Antibody Fv variants against the TOC75-3 POTRA domain

The target is a POTRA domain of chloroplastic TOC75-3 from Arabidopsis thaliana: DEEQSPDWDSHGLPANIVVQLNKLSGFKKYKVSDIMFFDRRRQTTIGTEDSFFEMVSIRPGGVYTKAQLQKELETLATCGMFEKVDLEGKTKPDGTLGVTISFAES

The starting Fv is: VH: QVQLVQSGAEVKKPGASVKVSCKASGYLYSMLYIHWVRQAPGQGLEWMGRIDFKSGDTKYAPRLQDRVTMTRDTSTSTVYMELSSLRSEDTAVYYCARGSRSSISYWGQGTTVTVSS VL: DVVMTQSPLSLPVTLGQPASISCKSSQSLLNSRGRNLLNWFQQRPGQSPRRLIYEATYRYSGVPDRFSGSGSGTDFTLKISRVEAEDVGVYYCMQAYDSLPTFGQGTRLEIK

Predicted structure:
């Protein structure tokens, strides 16, 4: 096993801020507390929509590296259904990351 | 917010057909599967079929496939379920519901269809 | 068809106490990606069904955390940690592993 390192840890950032995917550390694992989808065209948040869970593997309670999160975003960005796809993390006091995937449908 | 609004109640005679509409409002219609589920009085839920809103592809329960037809109109965001050769046991509340192949999430308000002589 | 069997069919419970509902399938609902394709719904008196749980364990947005799902393969459980008056209704499990989704018979939860 790794040297006393937790399987996941805090994001290393202040709580309750929004962090773009590219600002996350490549050396940490992030426990996702929740995942939300944001429709840019309608300016509304979509919770746990079944259709998106067929396209992404991120699940509440899962532990992921930055690279794993990037791969999920790339899958969405290359599927042809969206003009823009971005992933943001909202830092939590308990050290977990709330994930929001923002999109604009083609 | 996704909303599914169904057409009003119907009273039909045995042997007739009924066509229930389900209008979806909201967003992401290119990703929609619409399921139809019915519930006879005092009974449980029975899955009838689903339609992929974008492609029009359908899947029906084997018990009903000879009598049920599901269609959609992309210009009005509306799905239709037609059940033919009605019998008294078809008396039920008919629900449309949005979902995926693996789950159902948002349900319409239901349409009561009564089949009686 | 995959047969879904719920027990109990009638569940009287005291307010504030836990409730547990079993759902068993005639075949495994665990797919090749490790997901259990089992859903739970709540139907309050006079209302349409309402989504609760997907993939056996995940709550939909807006579902209180007193609801939890567990189980894998053929045996699944929905638990309510502390029953409230608004929880009265009928609870259904549904499998979607097979291309022909099927529901359990329903479990009627009542306050005694």
């Amino acid at each position: 096993d790794e040297e006393q390192s937790p399987d996941w840890d805090s994001h290393g950032l202040p709580a309750n801020i929004v962090v773009q995917l590219n600002k996350l550390s490549g050396f940490k694992k992030y426990k996702v507390s929740d995942i939300m989808f944001f429709d840019r065209r309608r300016q509304t948040t979509i919770g746990t929509e079944d259709s998106f869970f067929e396209m992404v593997s991120i699940r509440p309670g899962g532990v992921y590296t930055k690279a794993q999160l990037q791969k999920e975003l790339e899958t969405l960005a290359t599927c042809g259904m969206f003009e823009k796809v971005d992933l943001e993390g909202k830092t939590k006091p308990d050290g977990t990351l709330g994930v929001t995937i923002s999109f604009a449908e083609s | 917010q996704v909303q599914l609004v169904q057409s009003g109640a119907e009273v039909k005679k045995p042997g007739a057909s009924v066509k229930v509409s389900c209008k979806a409002s909201g967003y992401l219609y290119s990703m929609l599967y619409i399921h139809w589920v019915r519930q006879a009085p005092g009974q449980g839920l029975e899955w009838m079929g689903r339609i992929d809103f974008k492609s029009g592809d359908t899947k029906y329960a084997p018990r009903l496939q000879d009598r049920v037809t599901m269609t959609r109109d992309t210009s009005t965001s509306t799905v239709y379920m037609e059940l033919s050769s009605l019998r008294s046991e078809d008396t039920a509340v008919y629900y449309c519901a949005r979902g995926s192949r693996s789950s159902i999430s948002y349900w319409g308000q239901g349409t009561t269809v009564t089949v009686s002589s | 068809d995959v047969v879904m069997t719920q027990s109990p069919l009638s569940l009287p419970v005291t307010l504030g106490q836990p409730a547990s509902i079993s759902c068993k399938s005639s075949q495994s609902l665990l797919n090749s990606r490790g997901r259990n394709l089992l859903n739970w719904f709540q139907q309050r008196p006079g209302q349409s069904p309402r989504r609760l749980i997907y993939e056996a364990t995940y709550r939909y947005s807006g579902v209180p955390d007193r609801f939890s799902g567990s189980g894998s393969g053929t045996d699944f459980t929905l638990k309510i940690s502390r029953v409230e008056a608004e929880d009265v209704g009928v609870y259904y499990c549904m499998q979607a592993y097979d291309s022909l989704p099927t529901f359990g018979q329903g479990t009627r939860l009542e306050i005694k």

The site takes in the target's N-terminal stretch from D1 to W8, a short helix from S51 to M55 with its flanking loops, and nearby residues including I46, M81, F103 and E105. Numbering is sequential along each chain. Antibody residues are marked HC (heavy chain) or LC (light chain), and unmarked residues are the target's. All structures and outcomes here are computed by comparing predicted interfaces, and none is measured.

1. HC M31L swaps a flexible methionine in CDR-H1 for a branched leucine. The starting Fv has no reliable placement on the target, so the methionine has no known partners. Computed binding goes down, and the start remains the current lead. The mutant cannot be placed reliably either, which leaves no contacts to explain the drop.

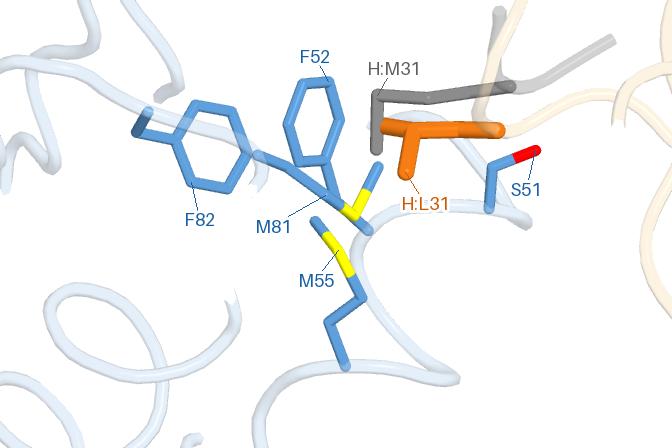
HC M31L is shown near S51, F52, M55, M81 and F82, with the old side chain gray, the new one orange and target residues blue. Each close-up shows one of several predicted models, with close polar atoms joined by dashes; the description keeps to bonds found in a majority of the models.

2. LC A96G removes a methyl group from a CDR-L3 residue whose partners are likewise unknown. By the model, the mutant is about as likely to bind as the current lead, and it is set aside. Its docking remains uncertain.

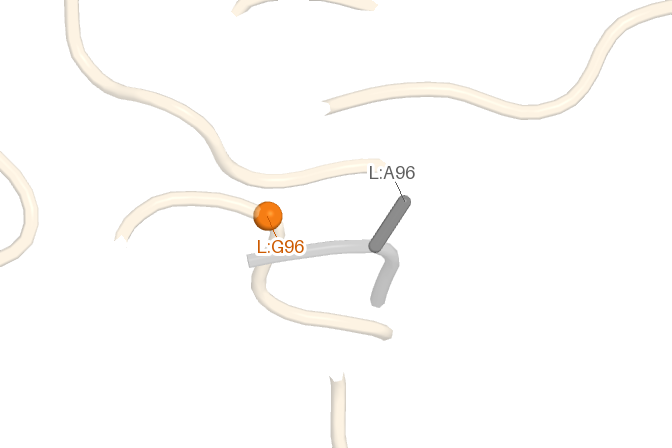
LC A96G is shown with no target residue near enough to draw.

3. HC G99S adds a small polar side chain in CDR-H3, again with no assignable contacts beforehand. Computed binding falls, so the glycine stays. The loop may need glycine's backbone freedom, but without a dependable pose that is a guess.

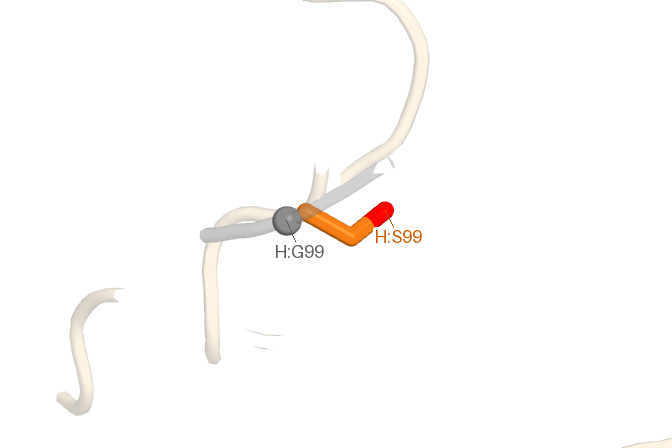
HC G99S is shown with the old binder overlaid on the new pose and no target residue in range.

4. LC R35F replaces a charged CDR-L1 side chain, of unknown contacts, with an aromatic ring. Computed binding goes up sharply, and this mutant becomes the current lead. The Fv now has a defined pose, with LC F35 lying against S57 and R59. An arginine here would probably be repelled by R59, whereas a flat, neutral ring can rest along that side chain.

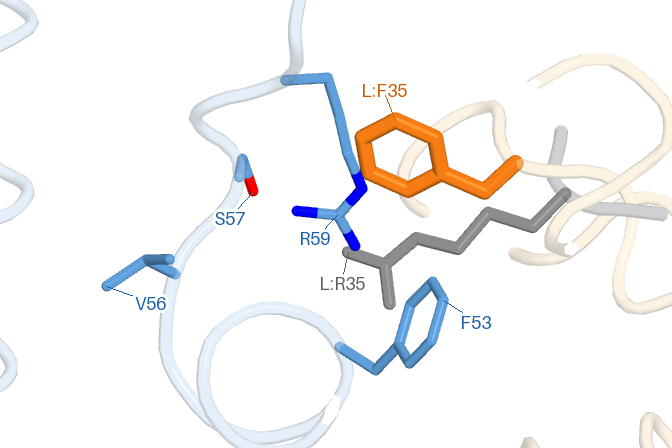
LC R35F is shown with target F53, V56, S57 and R59.

5. HC Y27M changes a CDR-H1 tyrosine that has no consistent contact with the target. Computed binding is essentially unchanged, and the tyrosine is kept. The methionine only grazes R42. The pose shifts, bringing HC L28 onto F52 and E105 and pairing HC R98 with E49, while HC Y29 leaves I46 and E105 and LC Y60 leaves E49. These gains and losses may simply cancel.

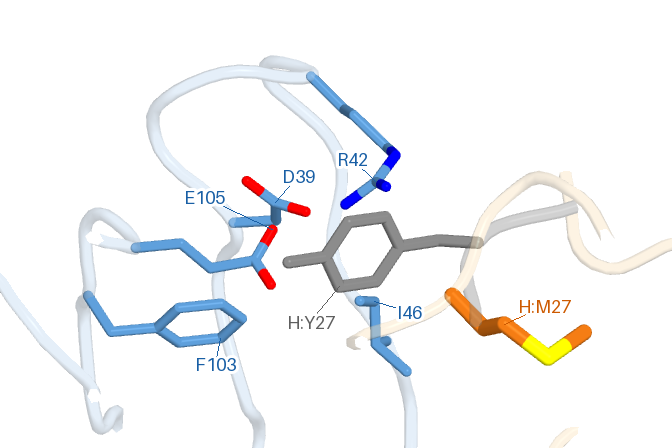
HC Y27M is shown with target D39, R42, I46, F103 and E105.

6. HC S30I/S100N and LC Y54W enlarge three side chains at once. In the current lead, HC S30 touches M81, HC S100 hydrogen-bonds to E54, and the framework residue LC Y54 rests on F53. The model rates this mutant less likely to bind, and it is dropped. Yet each new residue reaches further: HC I30 adds F52, F82 and E105, HC N100 bonds to the S51 backbone, and LC W54 adds R59. The pose moves, however, and HC S102 and HC position 100 lose their hydrogen bonds to E54, while HC R98 loses its salt bridge to D50. Extra packing apparently fails to repay those polar losses, though no single mutation can be blamed.

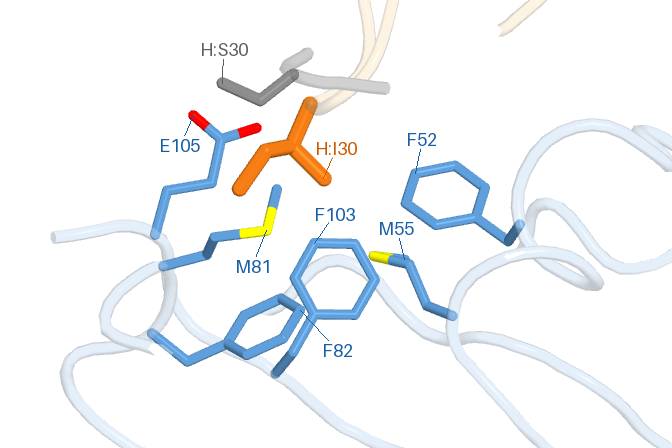
HC S30I is shown with target F52, M55, M81, F82, F103 and E105.

7. HC Y27V/R98S comes with LC Y58E. HC Y27 has no regular partner, HC R98 forms the salt bridge to D50, and LC Y58 lies against R59 and P60. Computed binding drops steeply, and the current lead stands. The model can no longer settle on a pose. Removing both a charge pair and an aromatic contact is a plausible cause, but their shares cannot be separated.

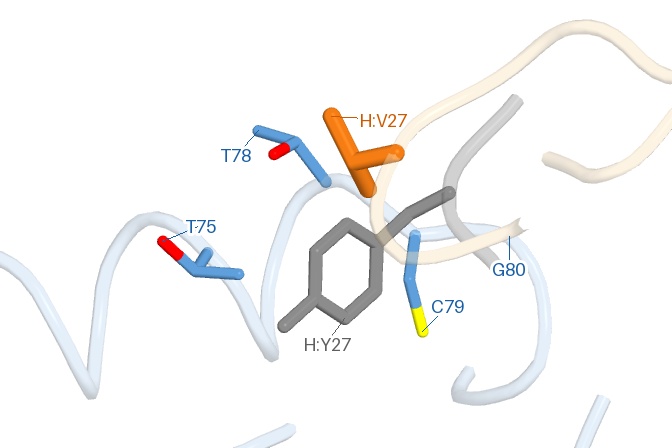
HC Y27V is shown with target T75, T78, C79 and G80, the old binder overlaid on the new pose.

8. LC R33L/E55W makes two charged residues hydrophobic. LC R33 hydrogen-bonds to S57 and the V56 backbone, and LC E55 forms a salt bridge with R59. This mutant is far less likely to bind, by the model, and is discarded. It has no trustworthy placement. Neither new side chain can reproduce the old polar bonds, which suggests that this target loop needs at least one of those partners.

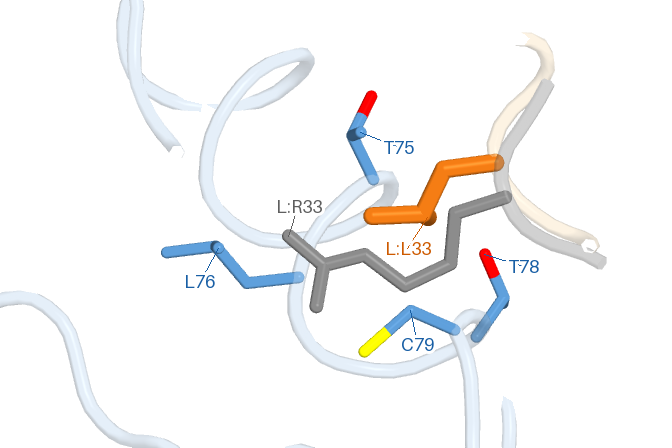
LC R33L is shown with target T75, L76, T78 and C79, the old binder overlaid on the new pose.

9. HC L32D is combined with LC A96G/D98T. HC L32 just brushes D50, and the two CDR-L3 residues make no lasting contact. Computed binding rises, and all three mutations pass into the current lead. HC D32 hydrogen-bonds to S51, while LC G96 and LC T98 still lack regular partners. Elsewhere, HC Y27 gains a hydrogen bond to R42, and HC R101 loses a backbone bond to E54. The S51 bond may help, as may removing an LC carboxylate when the target is so acidic. Only LC A96G has been tried alone, to no clear effect in the starting Fv, so the credit stays shared.

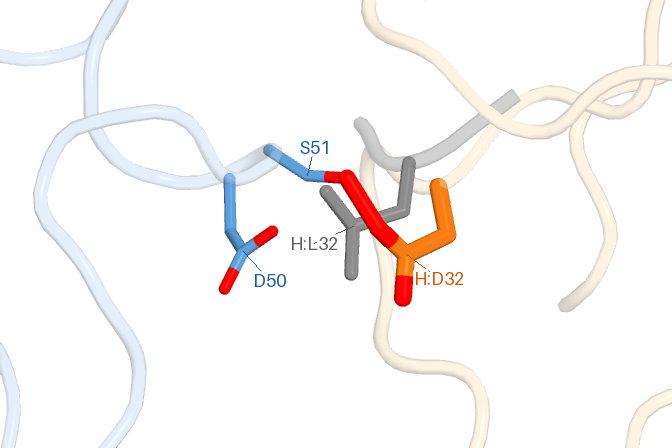
HC L32D is shown with target D50 and S51.

10. HC M31L/S103R pairs the earlier leucine mutation with an arginine in CDR-H3. HC M31 now touches M55 and M81 and bonds to S51 through its backbone, while HC S103 scarcely reaches E54. The model finds the mutant more likely to bind, making it the current lead. HC R103 forms a salt bridge with E54 and hydrogen-bonds to the backbone of T48 and D50. HC L31 keeps the S51 and M81 contacts, and HC Y106 picks up E49, although HC D32 now sits close to the like-charged D50. The arginine's bonds are the most evident explanation, but the leucine is not tested alone in this background.

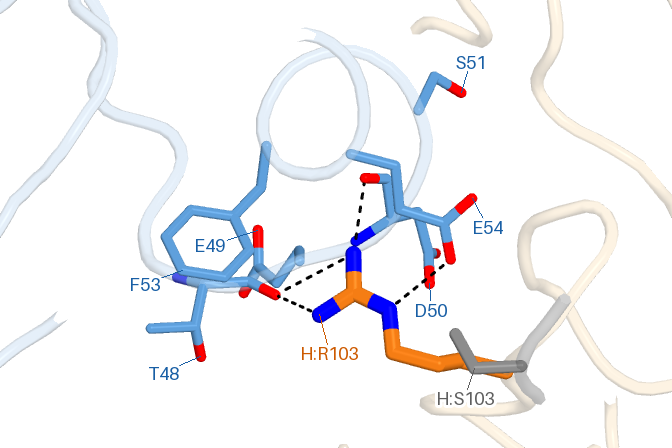
HC S103R is shown with target T48, E49, D50, S51, F53 and E54.

11. HC D52K reverses the charge of a CDR-H2 residue with no stable target contact. Computed binding edges up, and the lysine joins the current lead. It hydrogen-bonds to the D7 backbone, and HC L31 now packs against D7 and W8. HC S30 gains a bond to E105 as HC Y27 and HC Y29 lose their contacts there. A positive charge probably suits the acidic N-terminal stretch better, even without a salt bridge.

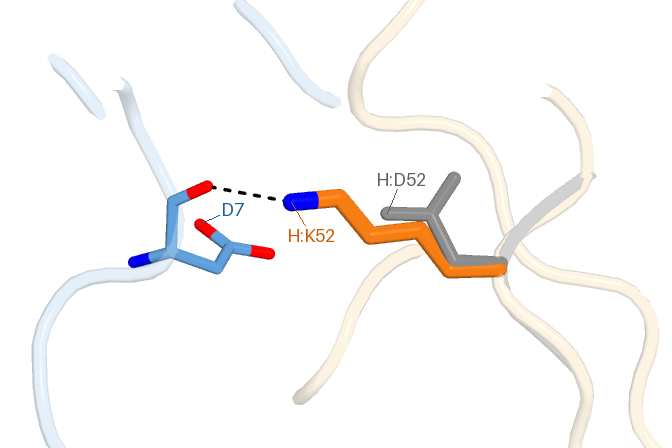
HC D52K is shown with target D7, the old binder overlaid on the new pose.

12. LC Y97V shortens a CDR-L3 residue that lies against E2 and E3 and shares a backbone-to-backbone hydrogen bond with Q4. Computed binding goes down, so the tyrosine is retained. Valine holds none of these contacts steadily. HC L31 also loses D7 and W8, and HC Y33 loses its bond to D7. The ring seems to help position the target's N-terminal stretch for both antibody chains.

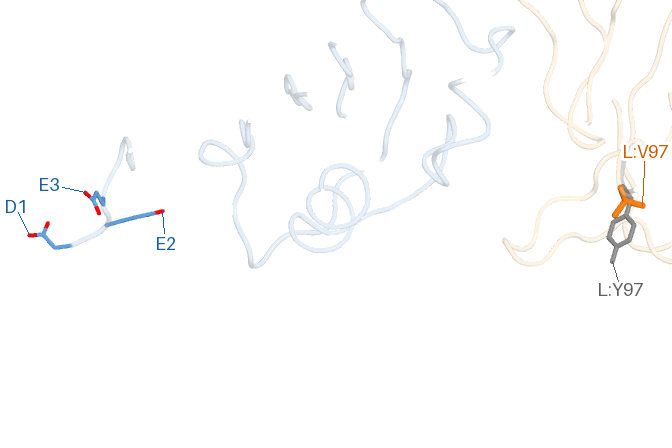
LC Y97V is shown with target D1, E2 and E3.

13. LC S32R alters a CDR-L1 serine that hydrogen-bonds to E3 through both backbone and side chain. The modelled likelihood of binding hardly moves, and the current lead is unchanged. The arginine keeps the backbone bond, packs against E3 and forms a salt bridge with it, while LC R33 gains contact with V56. A salt bridge that ties down a long, flexible side chain may be worth no more than the hydrogen bond it replaces.

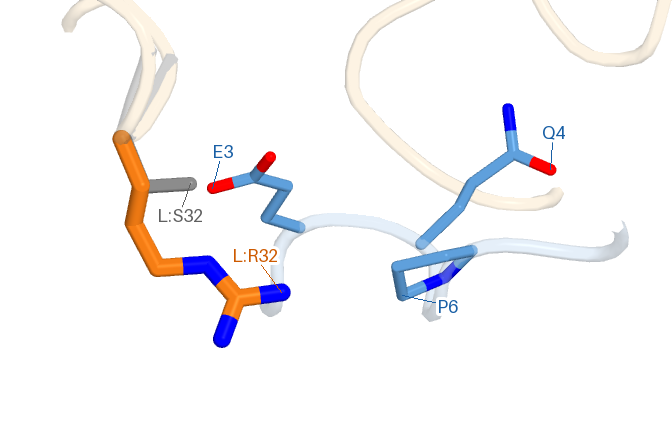
LC S32R is shown with target E3, Q4 and P6.

14. HC R103I puts a branched hydrophobe in place of the arginine that pairs with E54, leans on E49 and bonds to the T48 and D50 backbone. By the model, binding becomes less likely, and the arginine stays. Isoleucine merely packs against D50. The pose shifts, HC D32 comes near the like-charged E49, HC L31 leaves D7 and W8, and the contacts to E105 rearrange. This single mutation supports the idea that the position benefits from arginine's charge, reach and hydrogen bonding.

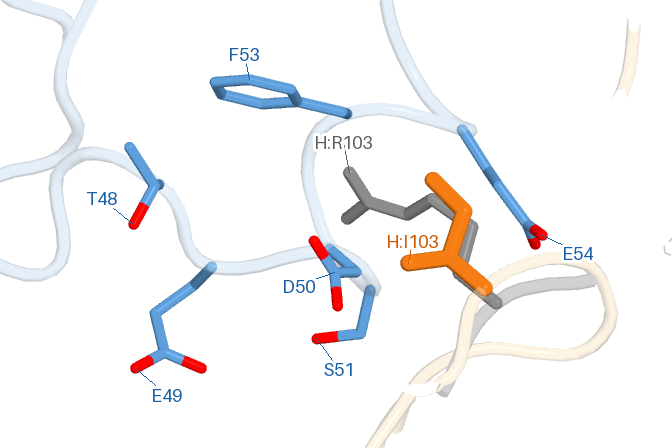
HC R103I is shown with target T48, E49, D50, S51, F53 and E54.

The best design overall is mutant 11, which carries HC M31L/L32D/D52K/S103R and LC R35F/A96G/D98T. Its interface is confidently predicted, and its computed binding is far above that of the start. Its sequence is: VH: QVQLVQSGAEVKKPGASVKVSCKASGYLYSLDYIHWVRQAPGQGLEWMGRIKFKSGDTKYAPRLQDRVTMTRDTSTSTVYMELSSLRSEDTAVYYCARGSRSRISYWGQGTTVTVSS VL: DVVMTQSPLSLPVTLGQPASISCKSSQSLLNSRGFNLLNWFQQRPGQSPRRLIYEATYRYSGVPDRFSGSGSGTDFTLKISRVEAEDVGVYYCMQGYTSLPTFGQGTRLEIK

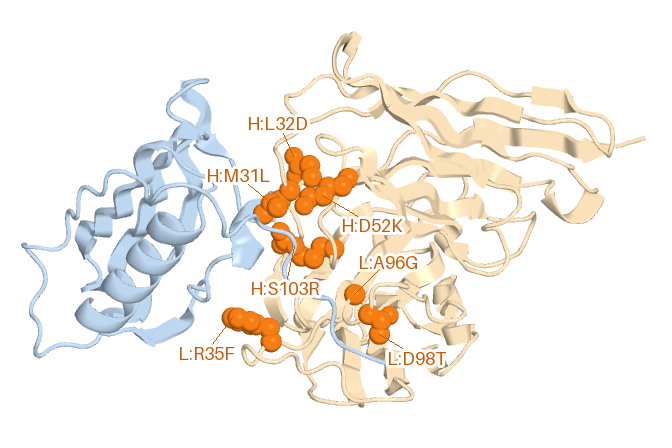
The whole final complex is shown with the target pale blue, the binder pale orange and side chains that differ from the start as orange spheres.

The predictions favor a binder that matches each part of this site separately. Around S57, R59 and P60, they favor an aromatic ring at LC 35, the source of the largest gain, alongside LC Y58, the hydrogen-bond donor LC R33 and the acid LC E55. Along the acidic stretch from T48 to E54, they favor arginines at HC 98, 101 and 103, with serines at HC 100 and 102 bonding to E54. The target's N-terminus is best served by the ring of LC Y97, with a small benefit from lysine at HC 52. HC Y29 and HC L31 cover the hydrophobic surface around F52, M81 and F103, and HC D32 bonds to S51. Single mutations support the choices at LC 35, LC 97, HC 52 and HC 103, while the others rest on modelled contacts or combined mutants.

The predictions disfavor arginine at LC 35 next to R59, trimming LC Y97 to valine, and giving up established salt bridges for hydrophobic bulk. Added positive charge does not always pay, either: at LC 32, where serine already bonds to E3, arginine brings no computed gain.